The target is a pseudouridine synthase RsuA/RluA-like domain-containing protein from Myxococcia.

Target sequence: MTLAVLYQDEHLAAVDKPAGRLVIPGRGAPERTVQAEAEEALGRLWVVHRLDRGTSGVLLFARSAAAHRALNLAFDRHEVEKRYLALVRGAPPTEARLDAAIAPARRGRMRPARPGEERGKAAVTRVRLLEAFPARPPLPALALVEARPETGRTHQIRVHLAWAGTPLAVDPDYGDAGPLTGEGGAVLLARTPLHAAGLALRHPISGAPLAIEAPLPEDLARTLAAAGATTP

Starting minibinder: MEKYKLKFKVNIKSEEDKKDLEELKKFFEEFFKDMGKKLDIKLKYSEDGDGENGDAEVEFIYDFPISERLDNYIANFKSSVLR

Computed backbone of the complex, before any changes:
Amino acid sequence: MTLAVLYQDEHLAAVDKPAGRLVIPGRGAPERTVQAEAEEALGRLWVVHRLDRGTSGVLLFARSAAAHRALNLAFDRHEVEKRYLALVRGAPPTEARLDAAIAPARRGRMRPARPGEERGKAAVTRVRLLEAFPARPPLPALALVEARPETGRTHQIRVHLAWAGTPLAVDPDYGDAGPLTGEGGAVLLARTPLHAAGLALRHPISGAPLAIEAPLPEDLARTLAAAGATTP
Amino acid sequence: MEKYKLKFKVNIKSEEDKKDLEELKKFFEEFFKDMGKKLDIKLKYSEDGDGENGDAEVEFIYDFPISERLDNYIANFKSSVLR
């Protein structure tokens, strides 16, 4: 198994989902999902939340029926704190609360709901600027943000960031399809630069505080270095 | 009142698989009931299976538009017995 295990015990497990993989089967051609691969190594797992195909980071599964029930309730009640890192185009404000309701669009896409639209579902994403990067040709102006969604609508962070005028640096559905390239045409990013960096929750059985983190993926690290991040 | 239906099959490899399917059925029916939504799950086990090998036909009958979480539940039903 090539999935890194971030945490496991009798009741739950978390893996570091790579970008480019589906968690569960999608509408396209059949492919081996992260759930299926993780089950080969870890035994029976139940999906309690998902990450988009292009999103990387912490993916949590239940391993017992009791944990499955408790985690579904915790996600539904918004009792799981989710922290994402996102690389966006443009210059976002220091903080923002993005609250456009989200409705279905065509071909599996989502969009901001129109005022009063019945299909619109409430969605809230809190965004905080971590570091701004002035344009540095061939790179456009970029910014690293922390996104904390309070709800879990499909494509929520991607739609909200685009709605705010600072879409992800690469997003085939809601912004520039990419790839983002650096000096000499080197490809830096070829997927949505959205990373589920951490989850914080109460353990579904013991009730103890639990925090699970995923390391910054290589493509984001490489891109930040190219943009001028001053990490020694 | 609109009703939606979805059918799919899962392989049954043991009595544990049947128990897991029954527990999932009970959980999801209760979960949606608590939210004021109706999900009825019918499980039909193969007649040629004696509980050691066979198939279960799973049918979701529900009165609300499909949600993001329903796809998770369908995947869990399918994967709980596929291993």
């Amino acid at each position: 198994m090539t999935l890194a295990v971030l945490y496991q015990d009798e009741h739950l497990a978390a893996v570091d989902k790579p970008a480019g993989r589906l968690v569960i089967p999608g509408r396209g051609a059949p492919e081996r999902t992260v759930q299926a691969e993780a089950e080969e190594a870890l035994g029976r797992l139940w999906v309690v939340h998902r990450l988009d195909r292009g999103t990387s980071g912490v993916l949590l599964f239940a391993r017992s029926a009791a944990a499955h029930r408790a985690l579904n309730l915790a996600f539904d009640r918004h009792e799981v704190e989710k922290r994402y890192l996102a690389l966006v185009r443009g210059a976002p404000p220091t903080e923002a609360r993005l609250d456009a309701a989200i409705a279905p669009a065509r071909r599996g896409r989502m969009r901001p709901a129109r005022p009063g639209e019945e299909r619109g579902k409430a969605a809230v994403t809190r965004v905080r600027l971590l570091e701004a990067f002035p344009a540095r040709p061939p790179l456009p102006a970029l910014a690293l943000v922390e996104a904390r969604p309070e709800t879990g609508r499909t494509h929520q962070i991607r739609v909200h960031l685009a709605w705010a005028g600072t879409p992800l640096a690469v997003d085939p559905d809601y912004g520039d399809a990419g790839p983002l390239t650096g000096e000499g045409g080197a490809v830096l990013l070829a997927r949505t630069p959205l990373h589920a960096a951490g989850l914080a929750l109460r353990h579904p059985i013991s009730g103890a505080p639990l925090a699970i983190e995923a390391p910054l993926p290589e493509d984001l690290a490489r891109t930040l270095a190219a943009a001028g991040a001053t990490t020694p | 009142m609109e009703k939606y239906k979805l059918k799919f099959k899962v392989n049954i490899k043991s009595e544990e698989d049947k128990k897991d399917l029954e527990e999932l059925k009970k959980f999801f029916e209760e979960f949606f009931k608590d939210m004021g939504k109706k999900l009825d799950i019918k499980l039909k086990y193969s007649e040629d299976g004696d509980g050691e090998n066979g198939d279960a036909e799973v049918e979701f009958i529900y009165d609300f538009p499909i949600s993001e979480r329903l796809d998770n539940y369908i995947a869990n039903f399918k994967s709980s017995v596929l291993r």

All structures and outcomes below are computed, and none has been checked by experiment.

## Step 1: N76→V

Changing N76→V in the binder's second helix was predicted to be helpful. The starting design had no reliable docking position, whereas this one settled with V76 against the target's loop residue V47. Pairing two small hydrophobic side chains plausibly gave it a foothold, and it became the baseline.

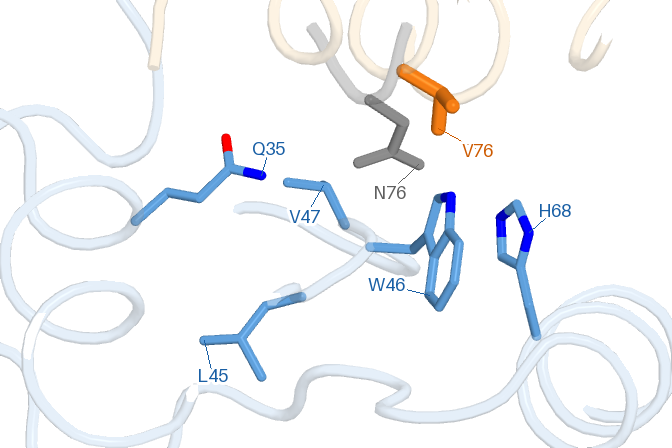
N76→V near target Q35, W46, V47 and H68, with the old side chain gray, the new one orange and the target blue. Throughout, dashed lines are the polar contacts of just the one model drawn; the description keeps to bonds found in a majority of the models.

## Step 2: F27→T, S67→R, E68→S

Predicted affinity fell sharply with F27→T, S67→R and E68→S. In the first helix, F27 had rested on target H68 and R69. Loop residue S67 had hydrogen-bonded to target D76, while E68, opening the second helix, had bonded to target H78 and lain against T151, G152 and R153. The variant could not be placed confidently, perhaps because the shorter side chains lost their reach. The baseline stayed.

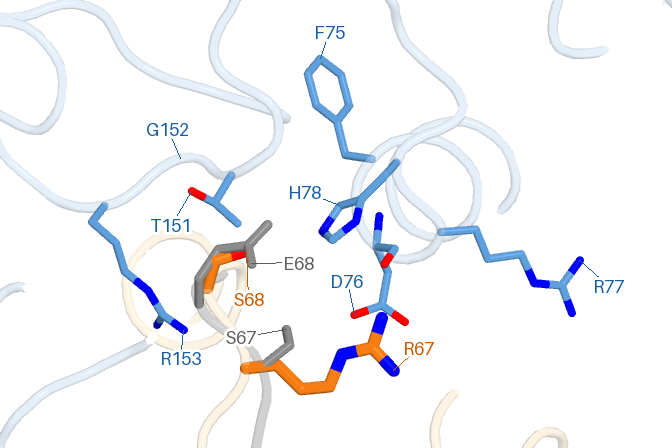
E68→S and S67→R overlaid on the earlier pose, near target D76, H78 and R153.

## Step 3: F31→H

On its own, F31→H was predicted to be very harmful. The binder's phenylalanine had covered R69, N72 and L73 on a target helix, and with histidine no dependable pose emerged. This baseline seemingly needed the larger, greasier ring, so F31 was retained.

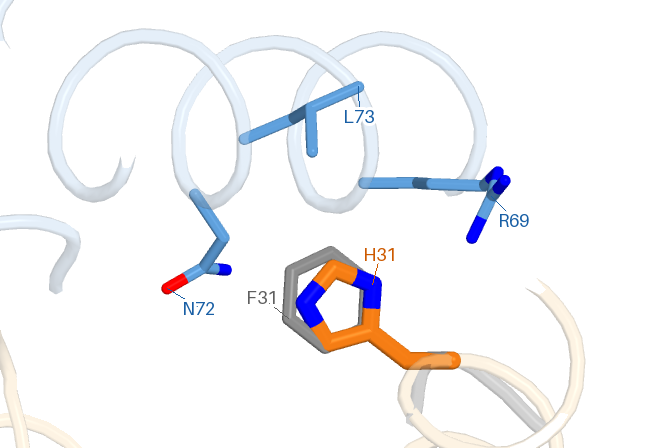
F31→H overlaid on the earlier pose, near target R69, N72 and L73.

## Step 4: F31→K, M35→Y, E68→L

The design with F31→K, M35→Y and E68→L was expected to be a much weaker binder and was dropped. It had no clear docking position. Binder F31 and M35 had both contacted target L73, a patch probably less suited to charged lysine or rigid tyrosine, and leucine could not make E68's hydrogen bond to target H78. Any of these could have mattered.

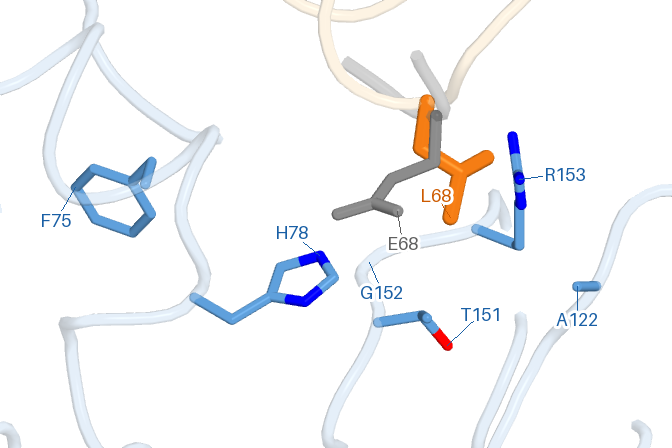
E68→L overlaid on the earlier pose, near target H78, T151, G152 and R153.

## Step 5: E68→R

With E68→R alone, predicted affinity fell steeply and the baseline was kept. The glutamate had bonded to target H78 and sat beside R153, so reversing its charge may have introduced repulsion as well as removing a hydrogen-bond acceptor. The model no longer settled on a pose.

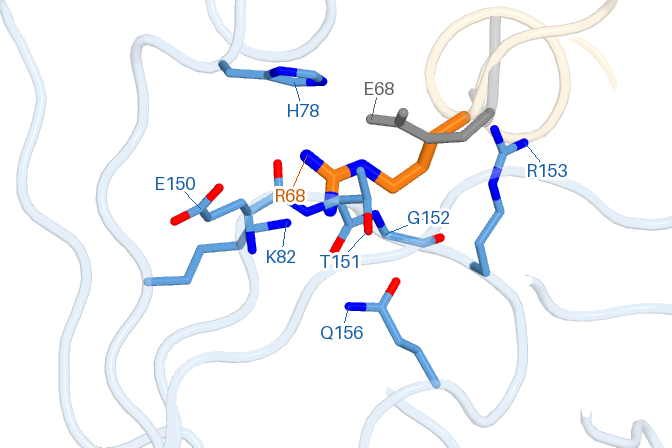
E68→R overlaid on the earlier pose, near target H78, K82 and R153.

## Step 6: D20→T, F28→V, S67→D

Together, D20→T, F28→V and S67→D were predicted to be very helpful, and all entered the baseline. The changed residues hardly explain why. In the first helix, T20 only grazed target R44, where D20 had made a salt bridge, and V28 lost F28's faint contact with target H68. D67 exchanged a hydrogen bond to target D76 for an unfavorable pairing of like charges.

Elsewhere, binder E23 took over the bridge to R44, binder R69 leaned on target N72, and binder Y73 bonded to target H68, although contacts with target V48, H49 and Q35 were lost. The gain may have come from this overall resettling.

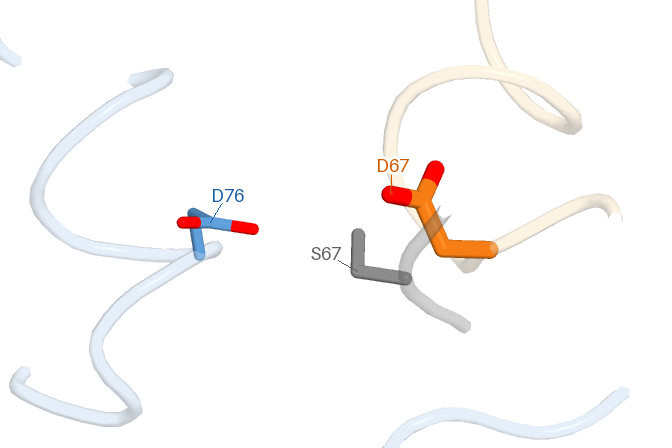
S67→D beside target D76.

## Step 7: F27→K, M35→Y, N72→D

Combining F27→K, M35→Y and N72→D gave what was expected to be a far weaker binder, with no trustworthy pose, and it was set aside. F27 had lain on target H68 and R69, while M35 had only brushed target L73 and D76. Binder N72, in the second helix, had hydrogen-bonded to the backbone of target V47. Aspartate lacks asparagine's donor group, which is one possible cause among several.

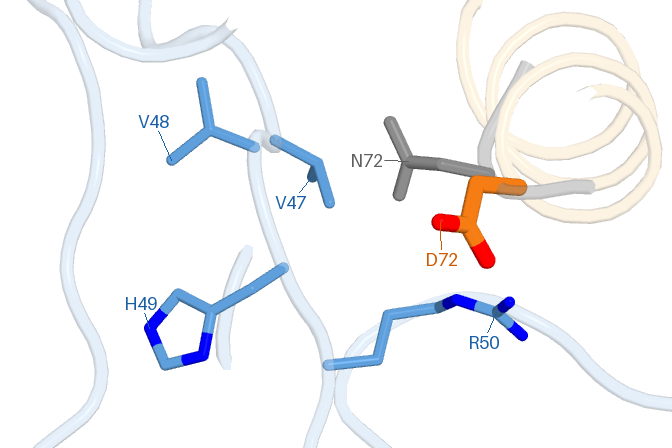
N72→D overlaid on the earlier pose, near target V47, V48, H49 and R50.

## Step 8: F31→H, E68→Q, V76→N

Predicted affinity rose with F31→H, E68→Q and the reversion V76→N, and this became the baseline. The pose shifted. Where F31 had packed against target N72 and L73, H31 hydrogen-bonded to target D76. Q68 kept the glutamate's bond to the target's G152 backbone and traded packing along T151 to R153 for a bond and packing with T154. V76 had simply touched target V47, whereas N76 packed on W46 and V47 and bonded to Q35, H68 and the V47 backbone.

Binder E30 replaced D34 as the partner of target R69, the E23 bridge was lost, and binder D67 moved clear of target D76. Histidine at 31 had been predicted harmful in step 3, and valine at 76 helpful in step 1, so both preferences apparently depended on the surrounding residues and pose.

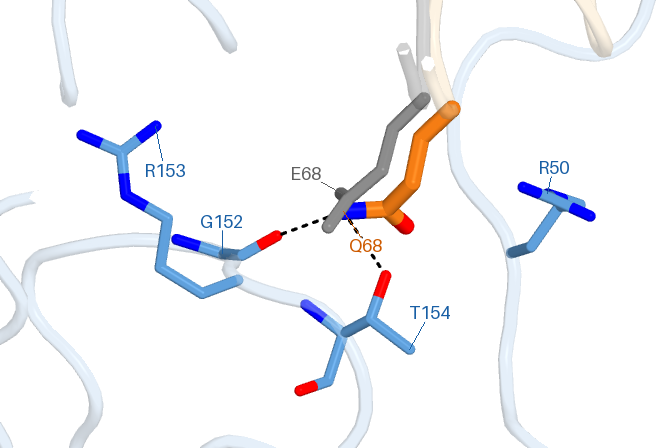
E68→Q near target R50, G152, R153 and T154, with the old binder overlaid on the new pose.

## Step 9: E30→K

The charge reversal E30→K in the first helix was predicted to be harmless, though no improvement, and E30 stayed. Its salt bridge with target R69 vanished and lysine found no lasting partner, suggesting that the bridge contributed little.

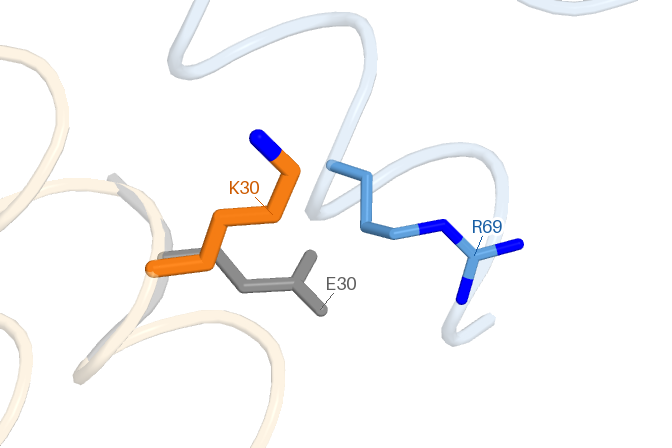
E30→K beside target R69.

## Step 10: F27→Y, H31→A, Q68→M

F27→Y, H31→A and Q68→M were jointly predicted to be very harmful and were not kept. The docking became uncertain. Tyrosine added a hydroxyl where F27 fitted against target H68, R69 and N72. Alanine could not reproduce the bond to target D76, nor methionine those to target G152 and T154. Losing these polar contacts together may have been too much.

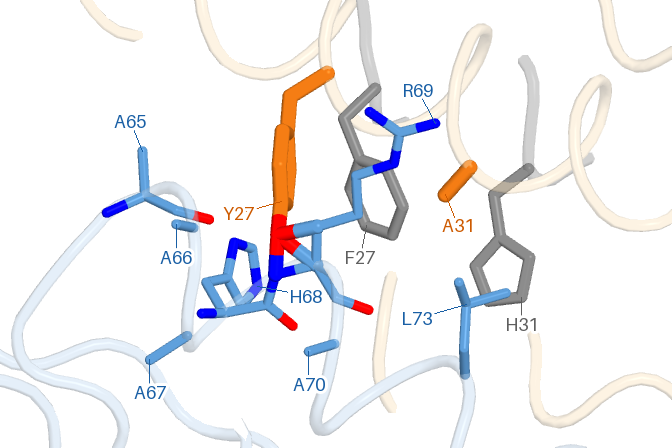
F27→Y and H31→A near target A65, H68, R69 and L73.

## Step 11: S79→N

Predicted affinity fell after S79→N, late in the second helix, so serine was retained. Its hydroxyl had bonded to target Q35, E39 and the L45 backbone. Asparagine engaged only Q35, and the binder's E30 bridge also lapsed. The longer amide was probably a poorer fit among these closely grouped partners.

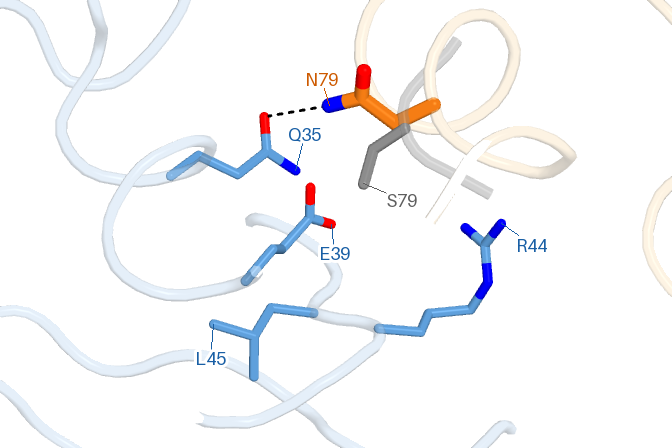
S79→N near target Q35, E39, R44 and L45.

## Step 12: D17→A, E30→F, H31→F

The first-helix changes D17→A, E30→F and H31→F gave a design expected to be a weaker binder, leaving the baseline in place. A17 and F30 made no lasting contacts in return for the salt bridges to target R44 and R69. F31 packed against target L73 and D76 but could not hydrogen-bond as histidine had, and a new backbone bond from binder Q68 to target R50 did not compensate. Given step 9, positions 17 and 31 are the likelier causes.

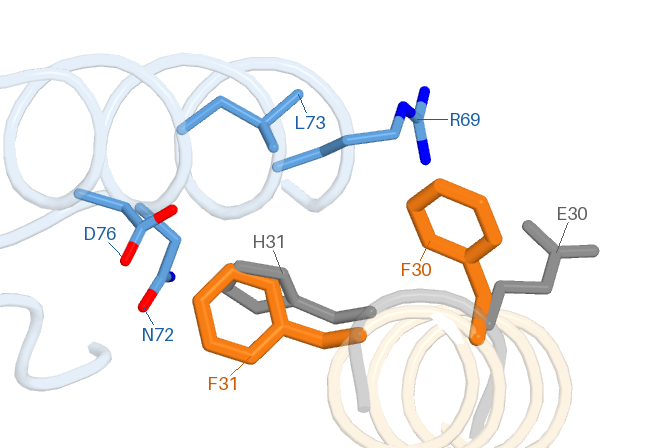
H31→F and E30→F near target R69, N72, L73 and D76.

## Step 13: H31→E

By itself, H31→E lowered predicted affinity sharply and was discarded. Histidine's bond to target D76 gave way to a glancing contact with target N72, presumably because the two carboxylates repelled each other. Binder E30 also lost its bridge, and binder Q68 its bond to target G152.

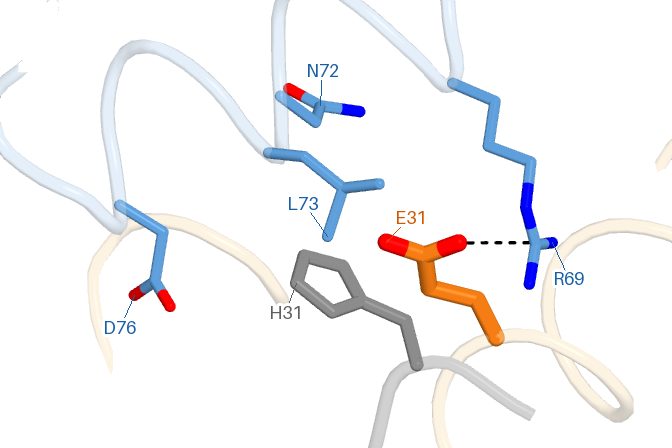
H31→E near target R69, N72, L73 and D76.

## Step 14: R69→F, N72→D, S80→F

In the second helix, R69→F, N72→D and S80→F were predicted to be very harmful, and the baseline held. Binder R69 had formed a salt bridge with target D76, binder N72 had packed on target V47 and R50 and bonded to the latter, and S80 had made a backbone bond to target R44. No convincing pose remained. Removing a positive charge and adding a negative one may have suited the neighborhood of D76 poorly.

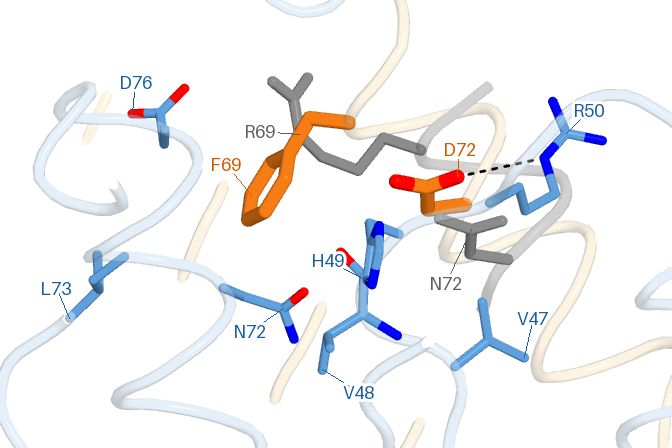
N72→D and R69→F near target V47, R50, N72 and D76.

## Step 15: F27→R

With F27→R, the design was expected to be a stronger binder and became the baseline. Phenylalanine had packed against target H68, R69 and N72. Arginine kept the first two contacts, reached A65 and hydrogen-bonded to H68, probably benefiting from a long stem that packs and a tip that donates.

Binder H31 also settled against target N72 and D76, and D34 regained its bridge to target R69. Meanwhile, binder T20 left target W46 and binder Q68 lost its bonds to target G152 and T154.

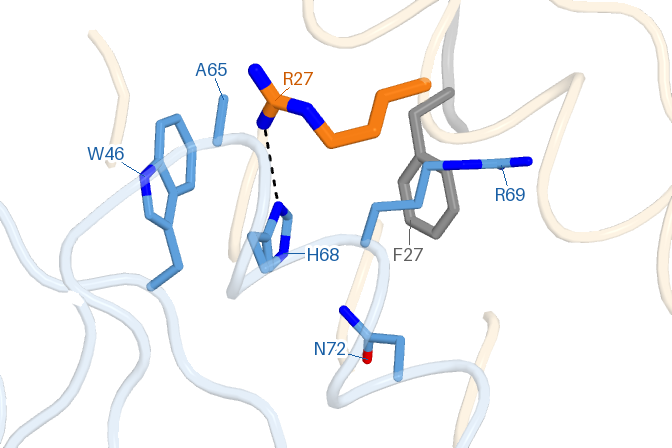
F27→R near target W46, A65, H68, R69 and N72.

## Step 16: I66→A

Predicted affinity was essentially unchanged by I66→A, and isoleucine stayed. This loop residue bonded to target K121 through its backbone, which alanine did equally well. Binder Q68 recovered its bond to target T154 without evident benefit.

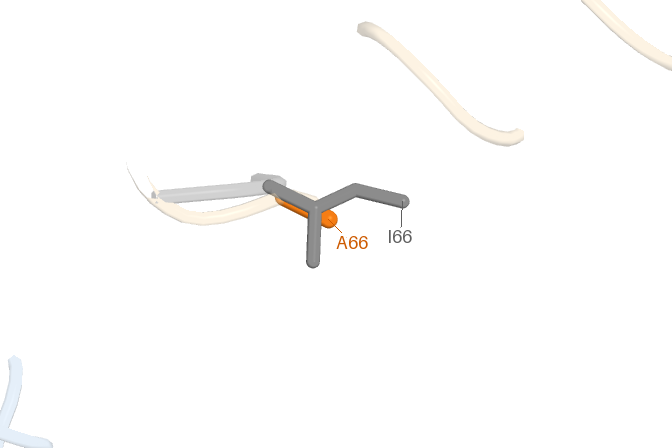
I66→A, with no target residue near enough to be drawn.

## Step 17: I66→L, R69→F, S80→F

The combination I66→L, R69→F and S80→F was expected to be a much weaker binder and was not adopted. L66 lost the backbone bond to target K121. Binder R69 had bridged to target D76 and bonded to target N72 and the V48 backbone, whereas F69 merely rested on D76. F80 leaned on target R44, giving up serine's backbone bond there and its packing on W46.

Binder H31 and M35 also lost packing on the target helix, and gains that included a bridge from binder D71 to target R50 fell short. Losing the arginine's network is a plausible cause, but R69→F was never tried alone.

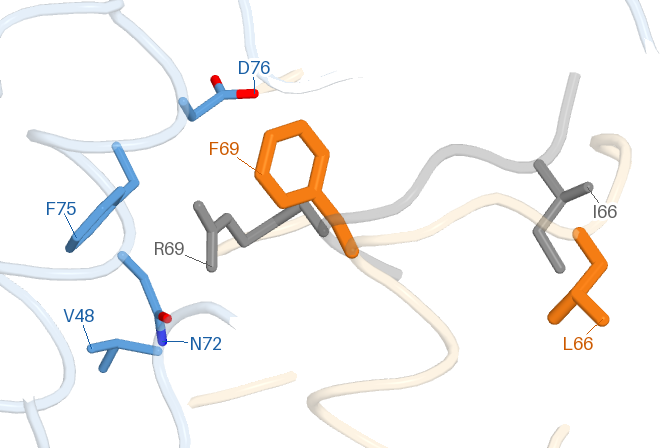
R69→F and I66→L, with target V48, N72, F75 and D76.

## What the target wants

The best design came from step 15. It carried D20→T, F27→R, F28→V, F31→H, S67→D and E68→Q, and had a confidently modelled interface and much higher predicted affinity than the start.

Final sequence: MEKYKLKFKVNIKSEEDKKTLEELKKRVEEHFKDMGKKLDIKLKYSEDGDGENGDAEVEFIYDFPIDQRLDNYIANFKSSVLR

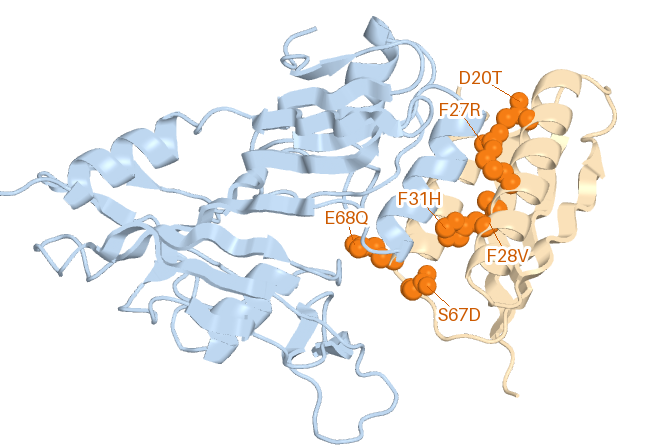
The final complex, with the target pale blue, the binder pale orange and side chains that differ from the start as orange spheres.

The predictions favor a binder that engages both the target's helix from A65 to R77 and its loop from R44 to R50. Against the helix, they favor arginine at binder position 27 to pack and bond at target H68. In the final pose they also favor histidine at 31 and arginine at 69 as partners for target D76, with binder M35 covering target L73.

Along the loop, the favored design uses compact polar residues: binder N72 bonds to target R50, N76 to the V47 backbone and H68, and S79 to nearby Q35. Binder L24 and S80 pack on target W46, Y73 on target H68 and N72, and R83 pairs with target E39, though these were not tested individually.

Binder positions 30 and 66 tolerated lysine and alanine, respectively. The predictions argue against glutamate at 31, asparagine at 79 and, at least in the early pose, arginine at 68. Tyrosine at 35, aspartate at 72 and phenylalanine at 69 or 80 also merit caution, although they were only tried alongside other changes.